The surface this binder covers is a patch of strands, helices and connecting loops on a GNAT family N-acetyltransferase from Pseudomonas. The binder is a 64-residue minibinder.

Target sequence: MSHDALACEHWVESLKDGSHVLVRPLRPEDREREVEFIRSLSPETRHFFCTIKEVSPTLLDHRMKVDYKTKMAYVALVYRDGELVEIGISRYAAAEDAGVCEFAVTLADGWDEPGLGEVLLRHLIDSAHDNGCKRMCSIDAVANLRMQRQARELRFSGR

Starting binder: MKSMRIAIHYLEDGEEISIEVEFEDEDGNPVKITATGPPRDPKIQAFISAAIKEMEKRLKALAQ

In silico complex, binder last:
Amino acid sequence: MSHDALACEHWVESLKDGSHVLVRPLRPEDREREVEFIRSLSPETRHFFCTIKEVSPTLLDHRMKVDYKTKMAYVALVYRDGELVEIGISRYAAAEDAGVCEFAVTLADGWDEPGLGEVLLRHLIDSAHDNGCKRMCSIDAVANLRMQRQARELRFSGR
Amino acid sequence: MKSMRIAIHYLEDGEEISIEVEFEDEDGNPVKITATGPPRDPKIQAFISAAIKEMEKRLKALAQ
Repeated sequence: MSHDALACEHWVESLKDGSHVLVRPLRPEDREREVEFIRSLSPETRHFFCTIKEVSPTLLDHRMKVDYKTKMAYVALVYRDGELVEIGISRYAAAEDAGVCEFAVTLADGWDEPGLGEVLLRHLIDSAHDNGCKRMCSIDAVANLRMQRQARELRFSGR
Repeated sequence: MKSMRIAIHYLEDGEEISIEVEFEDEDGNPVKITATGPPRDPKIQAFISAAIKEMEKRLKALAQ
């Protein structure tokens, strides 16, 4: 990968509903966008995303620090009312175990239906592999019937 | 409601990935579902999309 790719890469992704979003690595200039994104999330999503009710400057500083190797993040942006607005983010960080990283994907309400989460995770999958990751693990889980039905459609009966 | 975990393993130097989803069914039994294939295979993409959608739904349910 060329050296220009780390800071200047961007993609225009077409989602299942025909919308287009800009996806690129998180940059320092996104600090205010990240604050507004977190504030736009439902209280339920914010609680999972943060352990506090509001974004502290220290927490935000940690979230903005990515080296594009052991910590990576991709933002999804749309143009709205003359401004770029963040509507989703995926991130990974190397775990203590060699070759393992942890990941999370967070979407603004309503953006899960057009497939934004898959797009954001795919960029992580590619970057983590390029940076030597052997296994990625999610931090959170959901138990539900939808997953069982979807898995059956993709494979033989699950267990 | 129980947690759900997604794990992704790289195979054949990234030409394929194995995606494992773990959760508990309604009776509390552990269930593991695995999809394997190239990352850009439409079936793999659909599986990932469904997994993330369910994770977001779980987040909302847990916070209530």

The binder's first strand pairs with the target's backbone at K134, M136 and S138, laying side chains against target F103, L121 and I125. Its helix runs past target E118, E113 and F48. Every structure and outcome here is a computed prediction, untested by experiment.

All substitutions are in the binder, and each mutant is built on, and compared with, the best design so far.

## Mutant 1: E54L

E54, on the binder's helix, has no steady contact with the target. Does E54L reduce affinity?

Result: Yes, predicted affinity decreases, and the substitution is dropped. Leucine finds no partner either, while binder K60 loses its salt bridge with target D109 and binder Q45 leaves target E118. Any effect is probably indirect.

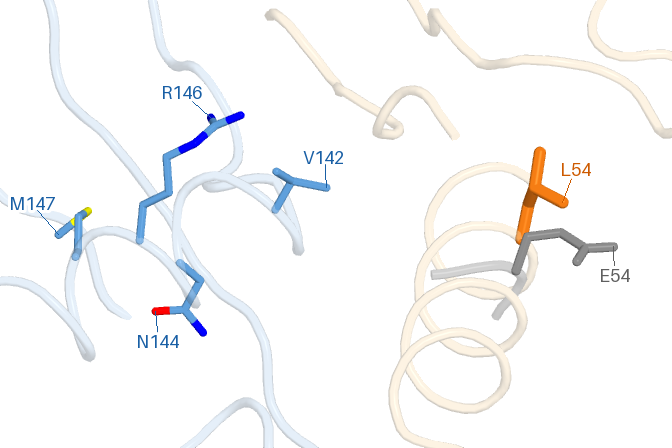
E54L near target V142, N144, R146 and M147, with the old side chain in gray, the new one in orange and target residues in blue. Only one of the repeated predictions is pictured each time, with dashes for its possible hydrogen bonds; the discussion ignores those that don't recur across predictions.

## Mutant 2: P39L

P39 sits in a binder loop and makes no lasting target contact. Is P39L bad news for binding?

Result: No, good news: predicted binding rises, and P39L is kept. Leucine rests against target R122 and I125, and the binder repositions, gaining polar contacts with target R135 and E118 while its Y10 loses backbone hydrogen bonds. The longer hydrophobic side chain probably covers surface that proline cannot reach.

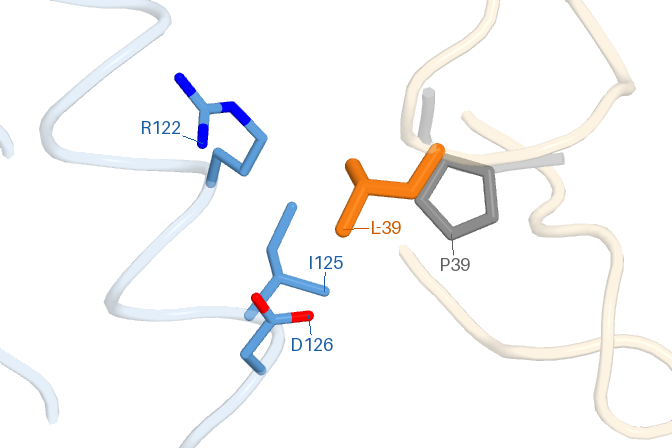
P39L with target R122, I125 and D126.

## Mutant 3: I6F

I6, on the first strand, touches target F103 and hydrogen-bonds through its backbone to target S138. Is binding better after I6F, or not?

Result: It is predicted to be worse, so I6 stays. Phenylalanine keeps those contacts and also reaches target L121, so the contacts alone do not explain the loss. The ring may be too bulky here.

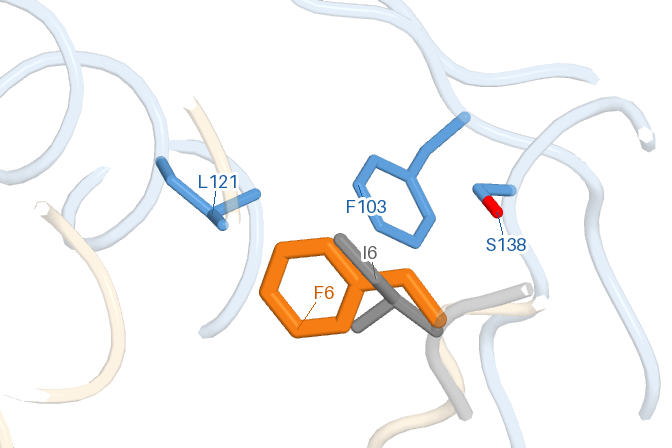
I6F with target F103, L121 and S138, the old binder laid onto the new pose.

## Mutant 4: K2L, I52D, A63R

Loop residue K2 grazes target V142. On the helix, I52 lies against target G117 and L121, and A63 against target E44 and H47. Do K2L, I52D and A63R leave the target bound more firmly?

Result: No, far less firmly in the prediction, and all are discarded. The binder can no longer be placed reliably. Burying aspartate's charge against target L121 is a plausible cause, though no substitution is tested alone.

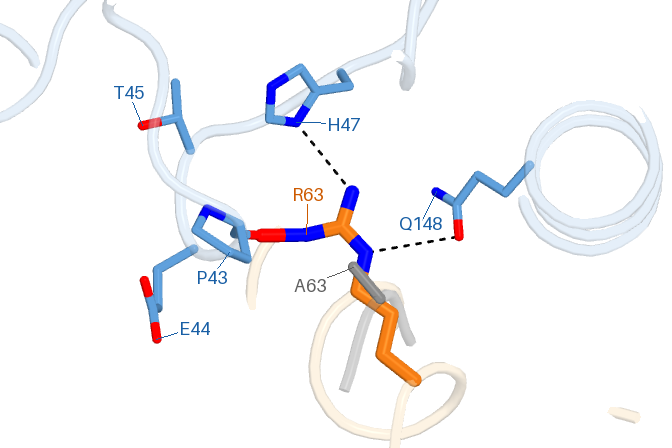
A63R near target E44, T45 and H47.

## Mutant 5: Q45E, L59I

On the helix, Q45 brushes target E118 and R122, while L59 contacts target F48 and A141. Do Q45E and L59I favour or disfavour binding?

Result: They disfavour predicted binding and are set aside. E45 forms a salt bridge with target R122 but sits near the negative target E118, which loses its hydrogen bond from binder S49. I59 keeps only target F48. Repulsion may contribute, but the two effects cannot be separated.

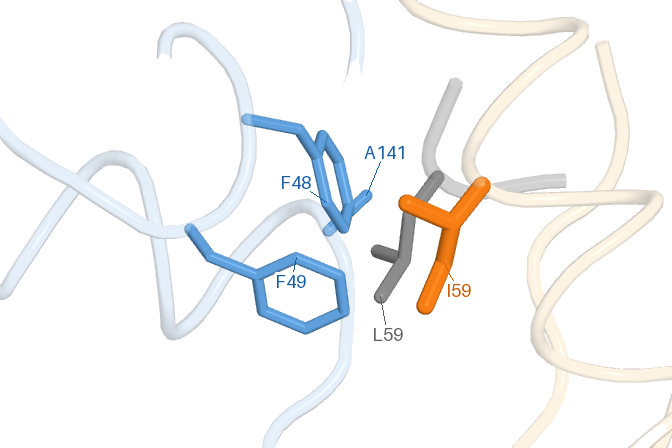
L59I with target F48, F49 and A141.

## Mutant 6: A7T, S49D, L59I

Strand residue A7 lightly touches target R135, M136 and C137. Helix residue S49 hydrogen-bonds to target E118, and L59 meets target F48 and A141. Would swapping in A7T, S49D and L59I be an upgrade?

Result: Yes, a predicted upgrade, and all three are carried forward. T7 leans on target R135, D49 trades target E118 for a salt bridge with target K16, and I59 touches target F48 and F49. Each could help, but L59I also appears in the weaker mutant 5, and none earns individual credit.

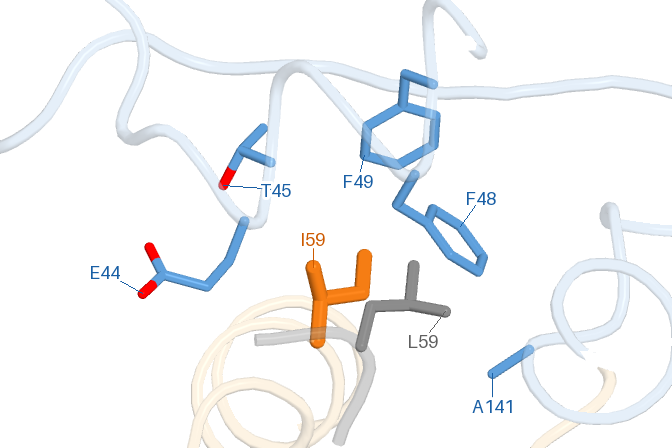
L59I with target E44, T45, F48, F49 and A141.

## Mutant 7: M4R

M4, in the binder's opening loop, skims target S138 through A141. Does M4R reduce affinity?

Result: Yes, computed affinity falls, so M4 stays. Arginine only grazes target S138 and D140, forming no salt bridge. Binder Y10 regains backbone hydrogen bonds, but binder S3 leaves target V142 and binder I59 leaves target F49. The charge may unsettle this end without finding a partner.

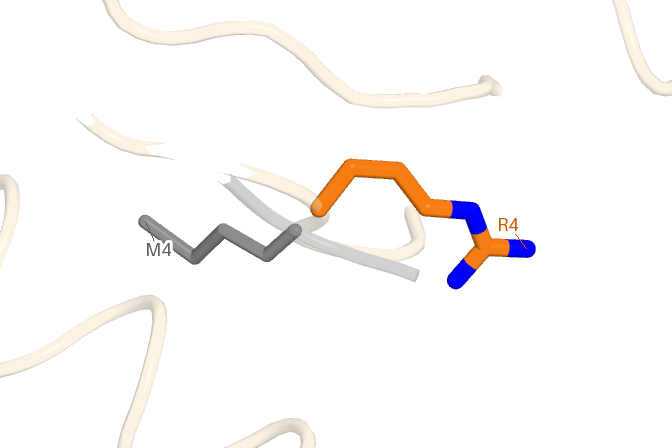
M4R, with no target residue close enough to be drawn.

## Mutant 8: Y10I, Q45E

Strand residue Y10 rests on target I125 and H129, and helix residue Q45 on target E118. Are Y10I and Q45E bad news for binding?

Result: No, the prediction is about neutral, and the best design so far stands. I10 keeps tyrosine's partners and adds a backbone hydrogen bond with target K134, while E45 sits by the like-charged target E118. Both may be tolerated, or a gain may cancel a loss.

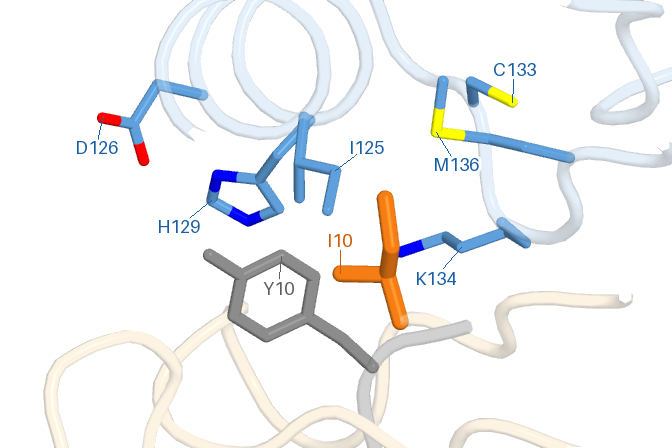
Y10I with target I125, H129, K134 and M136.

## Mutant 9: M4R, Y10I, Q45E

Again, M4 skims target S138 through A141, Y10 meets target I125 and H129, and Q45 meets target E118. Is binding better with M4R, Y10I and Q45E together, or not?

Result: It is predicted to be far worse, and none is kept. R4 merely brushes target S138, and binder S3 again loses target V142. I10 adds target K134 and M136, and E45 pairs with target R122. Comparison with mutant 8 points to M4R, though the contacts do not explain so large a drop.

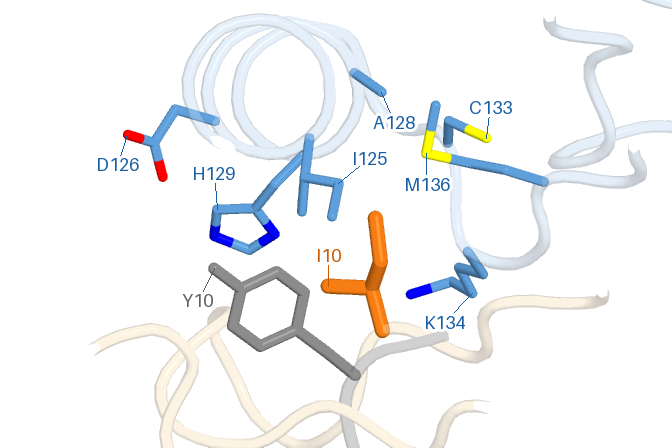
Y10I with target I125, H129, C133, K134 and M136.

## Mutant 10: I8T, L39V

Strand residue I8 nestles among target F103, L121 and I125, its backbone paired with target M136. Loop residue L39 covers target R122 and I125. Do I8T and L39V give a firmer hold?

Result: No, the modelled hold is far weaker, with no dependable placement, and both are rejected. Threonine brings a hydroxyl to a hydrophobic patch, and valine shortens the loop's reach. Either could be responsible.

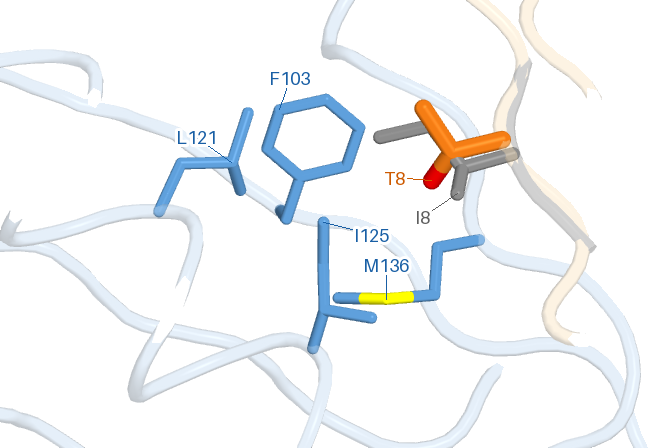
I8T with target F103, L121, I125 and M136, the mutant laid onto the earlier design's pose.

## Mutant 11: R5M

R5, on the first strand, has only glancing contact with target C137 and S138. Does R5M favour or disfavour binding?

Result: Neither, as predicted binding is about the same, and R5 stays. Methionine just brushes target S138 and D140, and binder S3 loses target V142. This side chain probably contributes little.

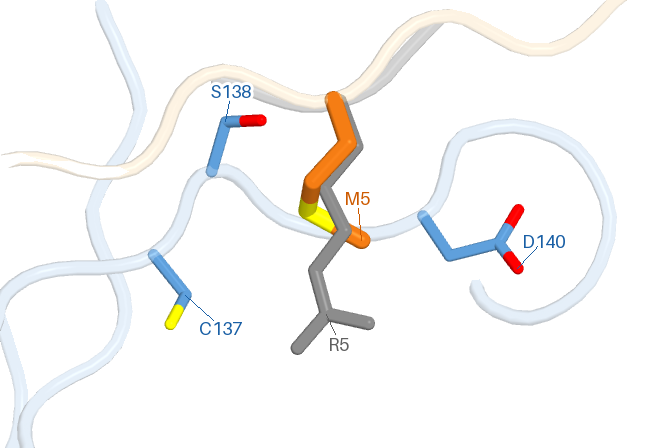
R5M with target C137, S138 and D140.

## Mutant 12: L39Y, I59L

Loop residue L39 lies on target R122 and I125, and helix residue I59 on target F48 and F49. Would L39Y with I59L be an upgrade?

Result: No, a large predicted downgrade, and neither is retained. Y39 adds a hydrogen bond to target D126, but the binder moves. L59 exchanges the target phenylalanines for A141, binder I8 loses target F103, and binder I48 loses target L121. Since L59 serves in earlier designs, tyrosine's bulk is a suspect, though unproven.

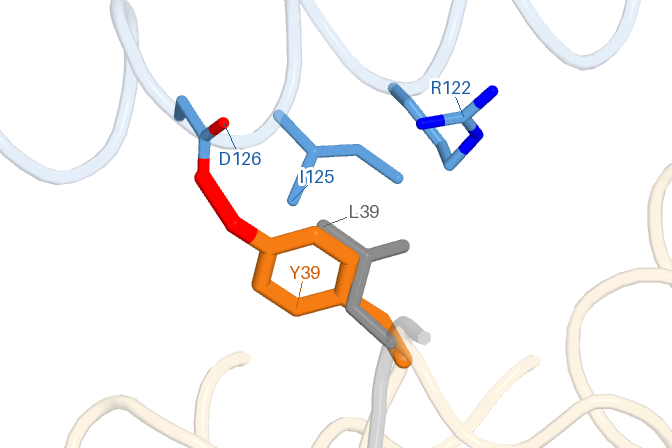
L39Y with target R122, I125 and D126.

## Mutant 13: I8R

I8 points from the paired strand toward target F103, L121 and I125. Does I8R reduce affinity?

Result: Yes, predicted affinity drops sharply, so I8 stays. No trustworthy bound arrangement emerges. This hydrophobic patch probably cannot accommodate a long, charged side chain.

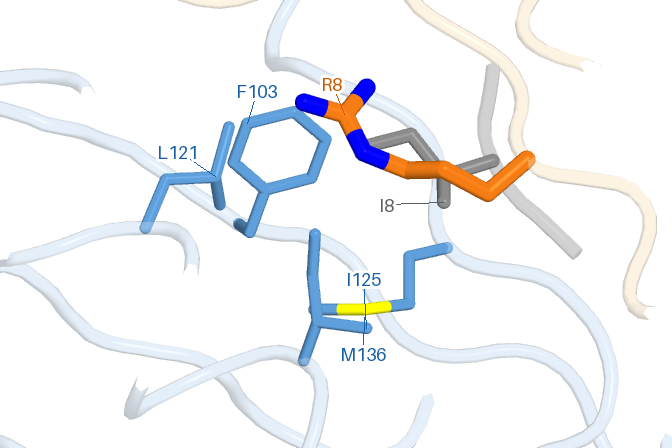
I8R with target F103, L121, I125 and M136, the mutant laid onto the earlier design's pose.

## Mutant 14: R5F, I6L, I8A

Along the strand, R5 grazes target C137 and S138, I6 touches target F103, and I8 meets target F103, L121 and I125. Are R5F, I6L and I8A bad news for binding?

Result: Yes, predicted binding suffers, and they are dropped. The binder shifts, F5 reaches target D140, and L6 keeps isoleucine's contacts. A8 retains only its backbone pairing with target M136. Alanine may leave a cavity, though the other substitutions could share the blame.

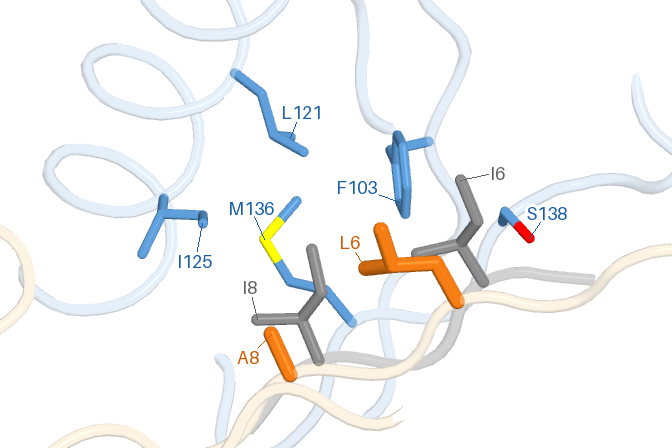
I6L and I8A with target F103, L121, I125, M136 and S138.

## Mutant 15: S3K, R40K

In the binder's loops, S3 touches target V142, while R40 lies against target R122 and forms a salt bridge with target D126. Is binding better after S3K and R40K, or not?

Result: It is computed to be worse, and both are discarded. The binder settles differently, with K3 bridging to target D140 and K40 making no steady contact. Lysine may be a poor stand-in for arginine's longer reach and flat charged tip, but R40K is not tested alone.

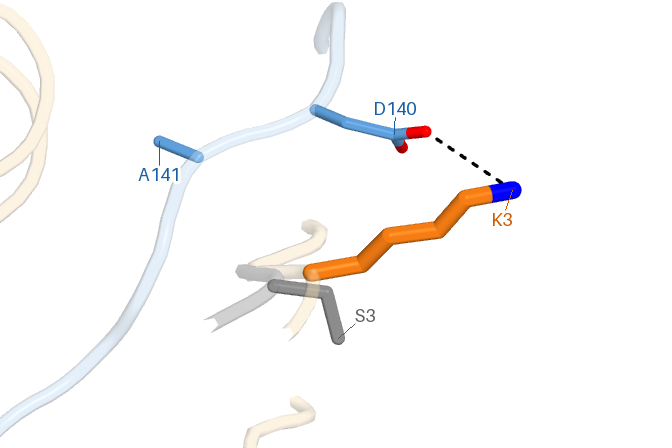
S3K with target D140 and A141, the old binder laid onto the new pose.

## Mutant 16: S3F, T7V, I8M

Loop residue S3 meets target V142. On the strand, T7 meets target R135, and I8 meets target F103, L121 and I125. Do S3F, T7V and I8M bind the target more firmly?

Result: No, less firmly by prediction, so none is kept. The binder is displaced, F3 moves to target D140, V7 adds target C137, and M8 adds side-chain contact with target M136. These contacts do not explain the loss, though flexible methionine may brace the strand less well.

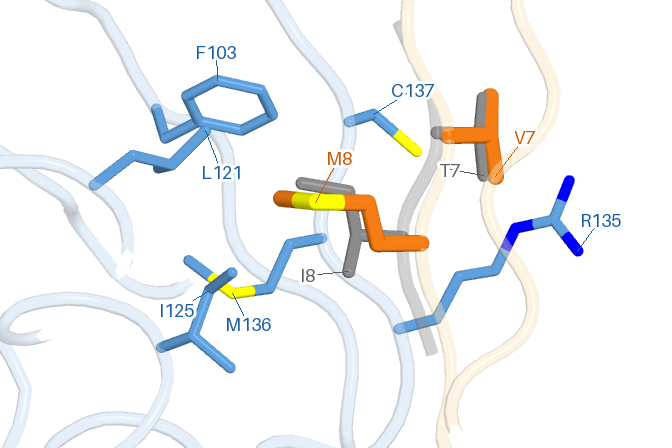
I8M and T7V with target F103, L121, I125, R135, M136 and C137.

## Mutant 17: I8V, H9D

On the strand, I8 contacts target F103, L121 and I125, and H9 rests against target R135. Do I8V and H9D favour or disfavour binding?

Result: They favour predicted binding, and both are kept. V8 gives up target F103 and L121 but retains target I125 and the backbone pairing. D9 forms a salt bridge with target R135, and binder Y10 regains hydrogen bonds to the target backbone at I125 and K134. The charge pair may help, or valine may let the strand seat better; neither is isolated.

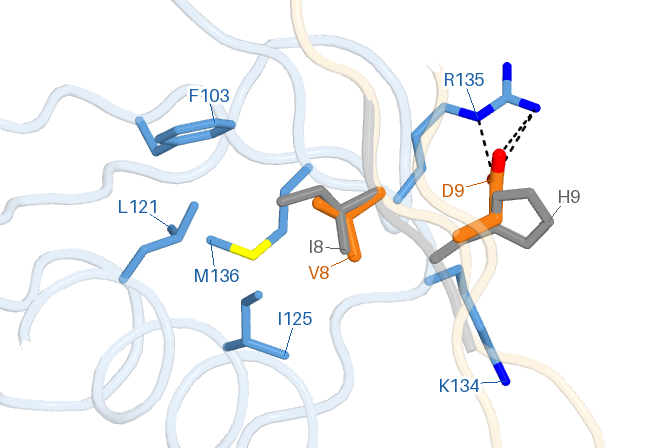
I8V and H9D with target F103, L121, I125, K134, R135 and M136.

## What this target wants

Mutant 17 is the best design overall, predicted to bind far better than the start and with a confidently modelled interface. It carries A7T, I8V, H9D, P39L, S49D and L59I.

Final binder: MKSMRITVDYLEDGEEISIEVEFEDEDGNPVKITATGPLRDPKIQAFIDAAIKEMEKRIKALAQ

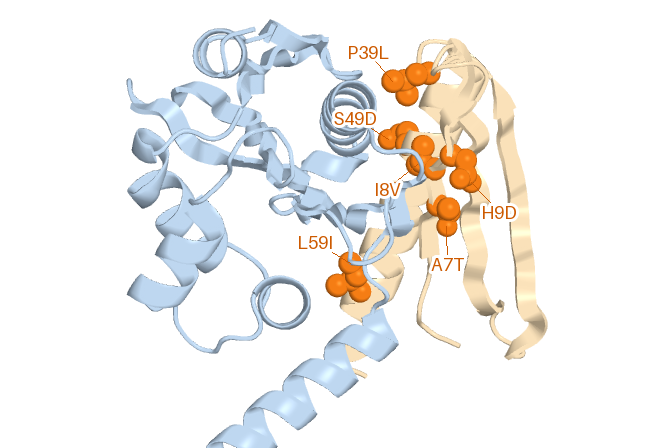
The final complex, with the target in pale blue, the binder in pale orange and side chains that differ from the start as orange spheres.

The predictions favour a binder strand that pairs with target K134, M136 and S138 and carries compact, branched hydrophobic side chains: isoleucine at 6 against target F103, and valine or isoleucine at 8 against target I125. Position 10 lies by target I125 and H129, where tyrosine serves and isoleucine appears tolerable.

Beyond the strand, they favour leucine at 39 over target R122 and I125, the clearest gain from a single substitution. The helix holds isoleucines at 48 and 52 against target L121, and at 59 against target F48 and F49. Around these sit complementary charges, though none is tested alone: binder D9 with target R135, binder R40 with target D126, binder D49 with target K16, and binder K60 with target D109.

The predictions argue against arginine at 4 or 8, phenylalanine at 6 and leucine at 54. Combined substitutions also cast doubt on threonine, alanine or methionine at 8, valine or tyrosine at 39, lysine at 40 and aspartate at 52. They favour side chains that fit the hydrophobic patch, with charges kept to its rim, over larger ones that simply touch more of the target.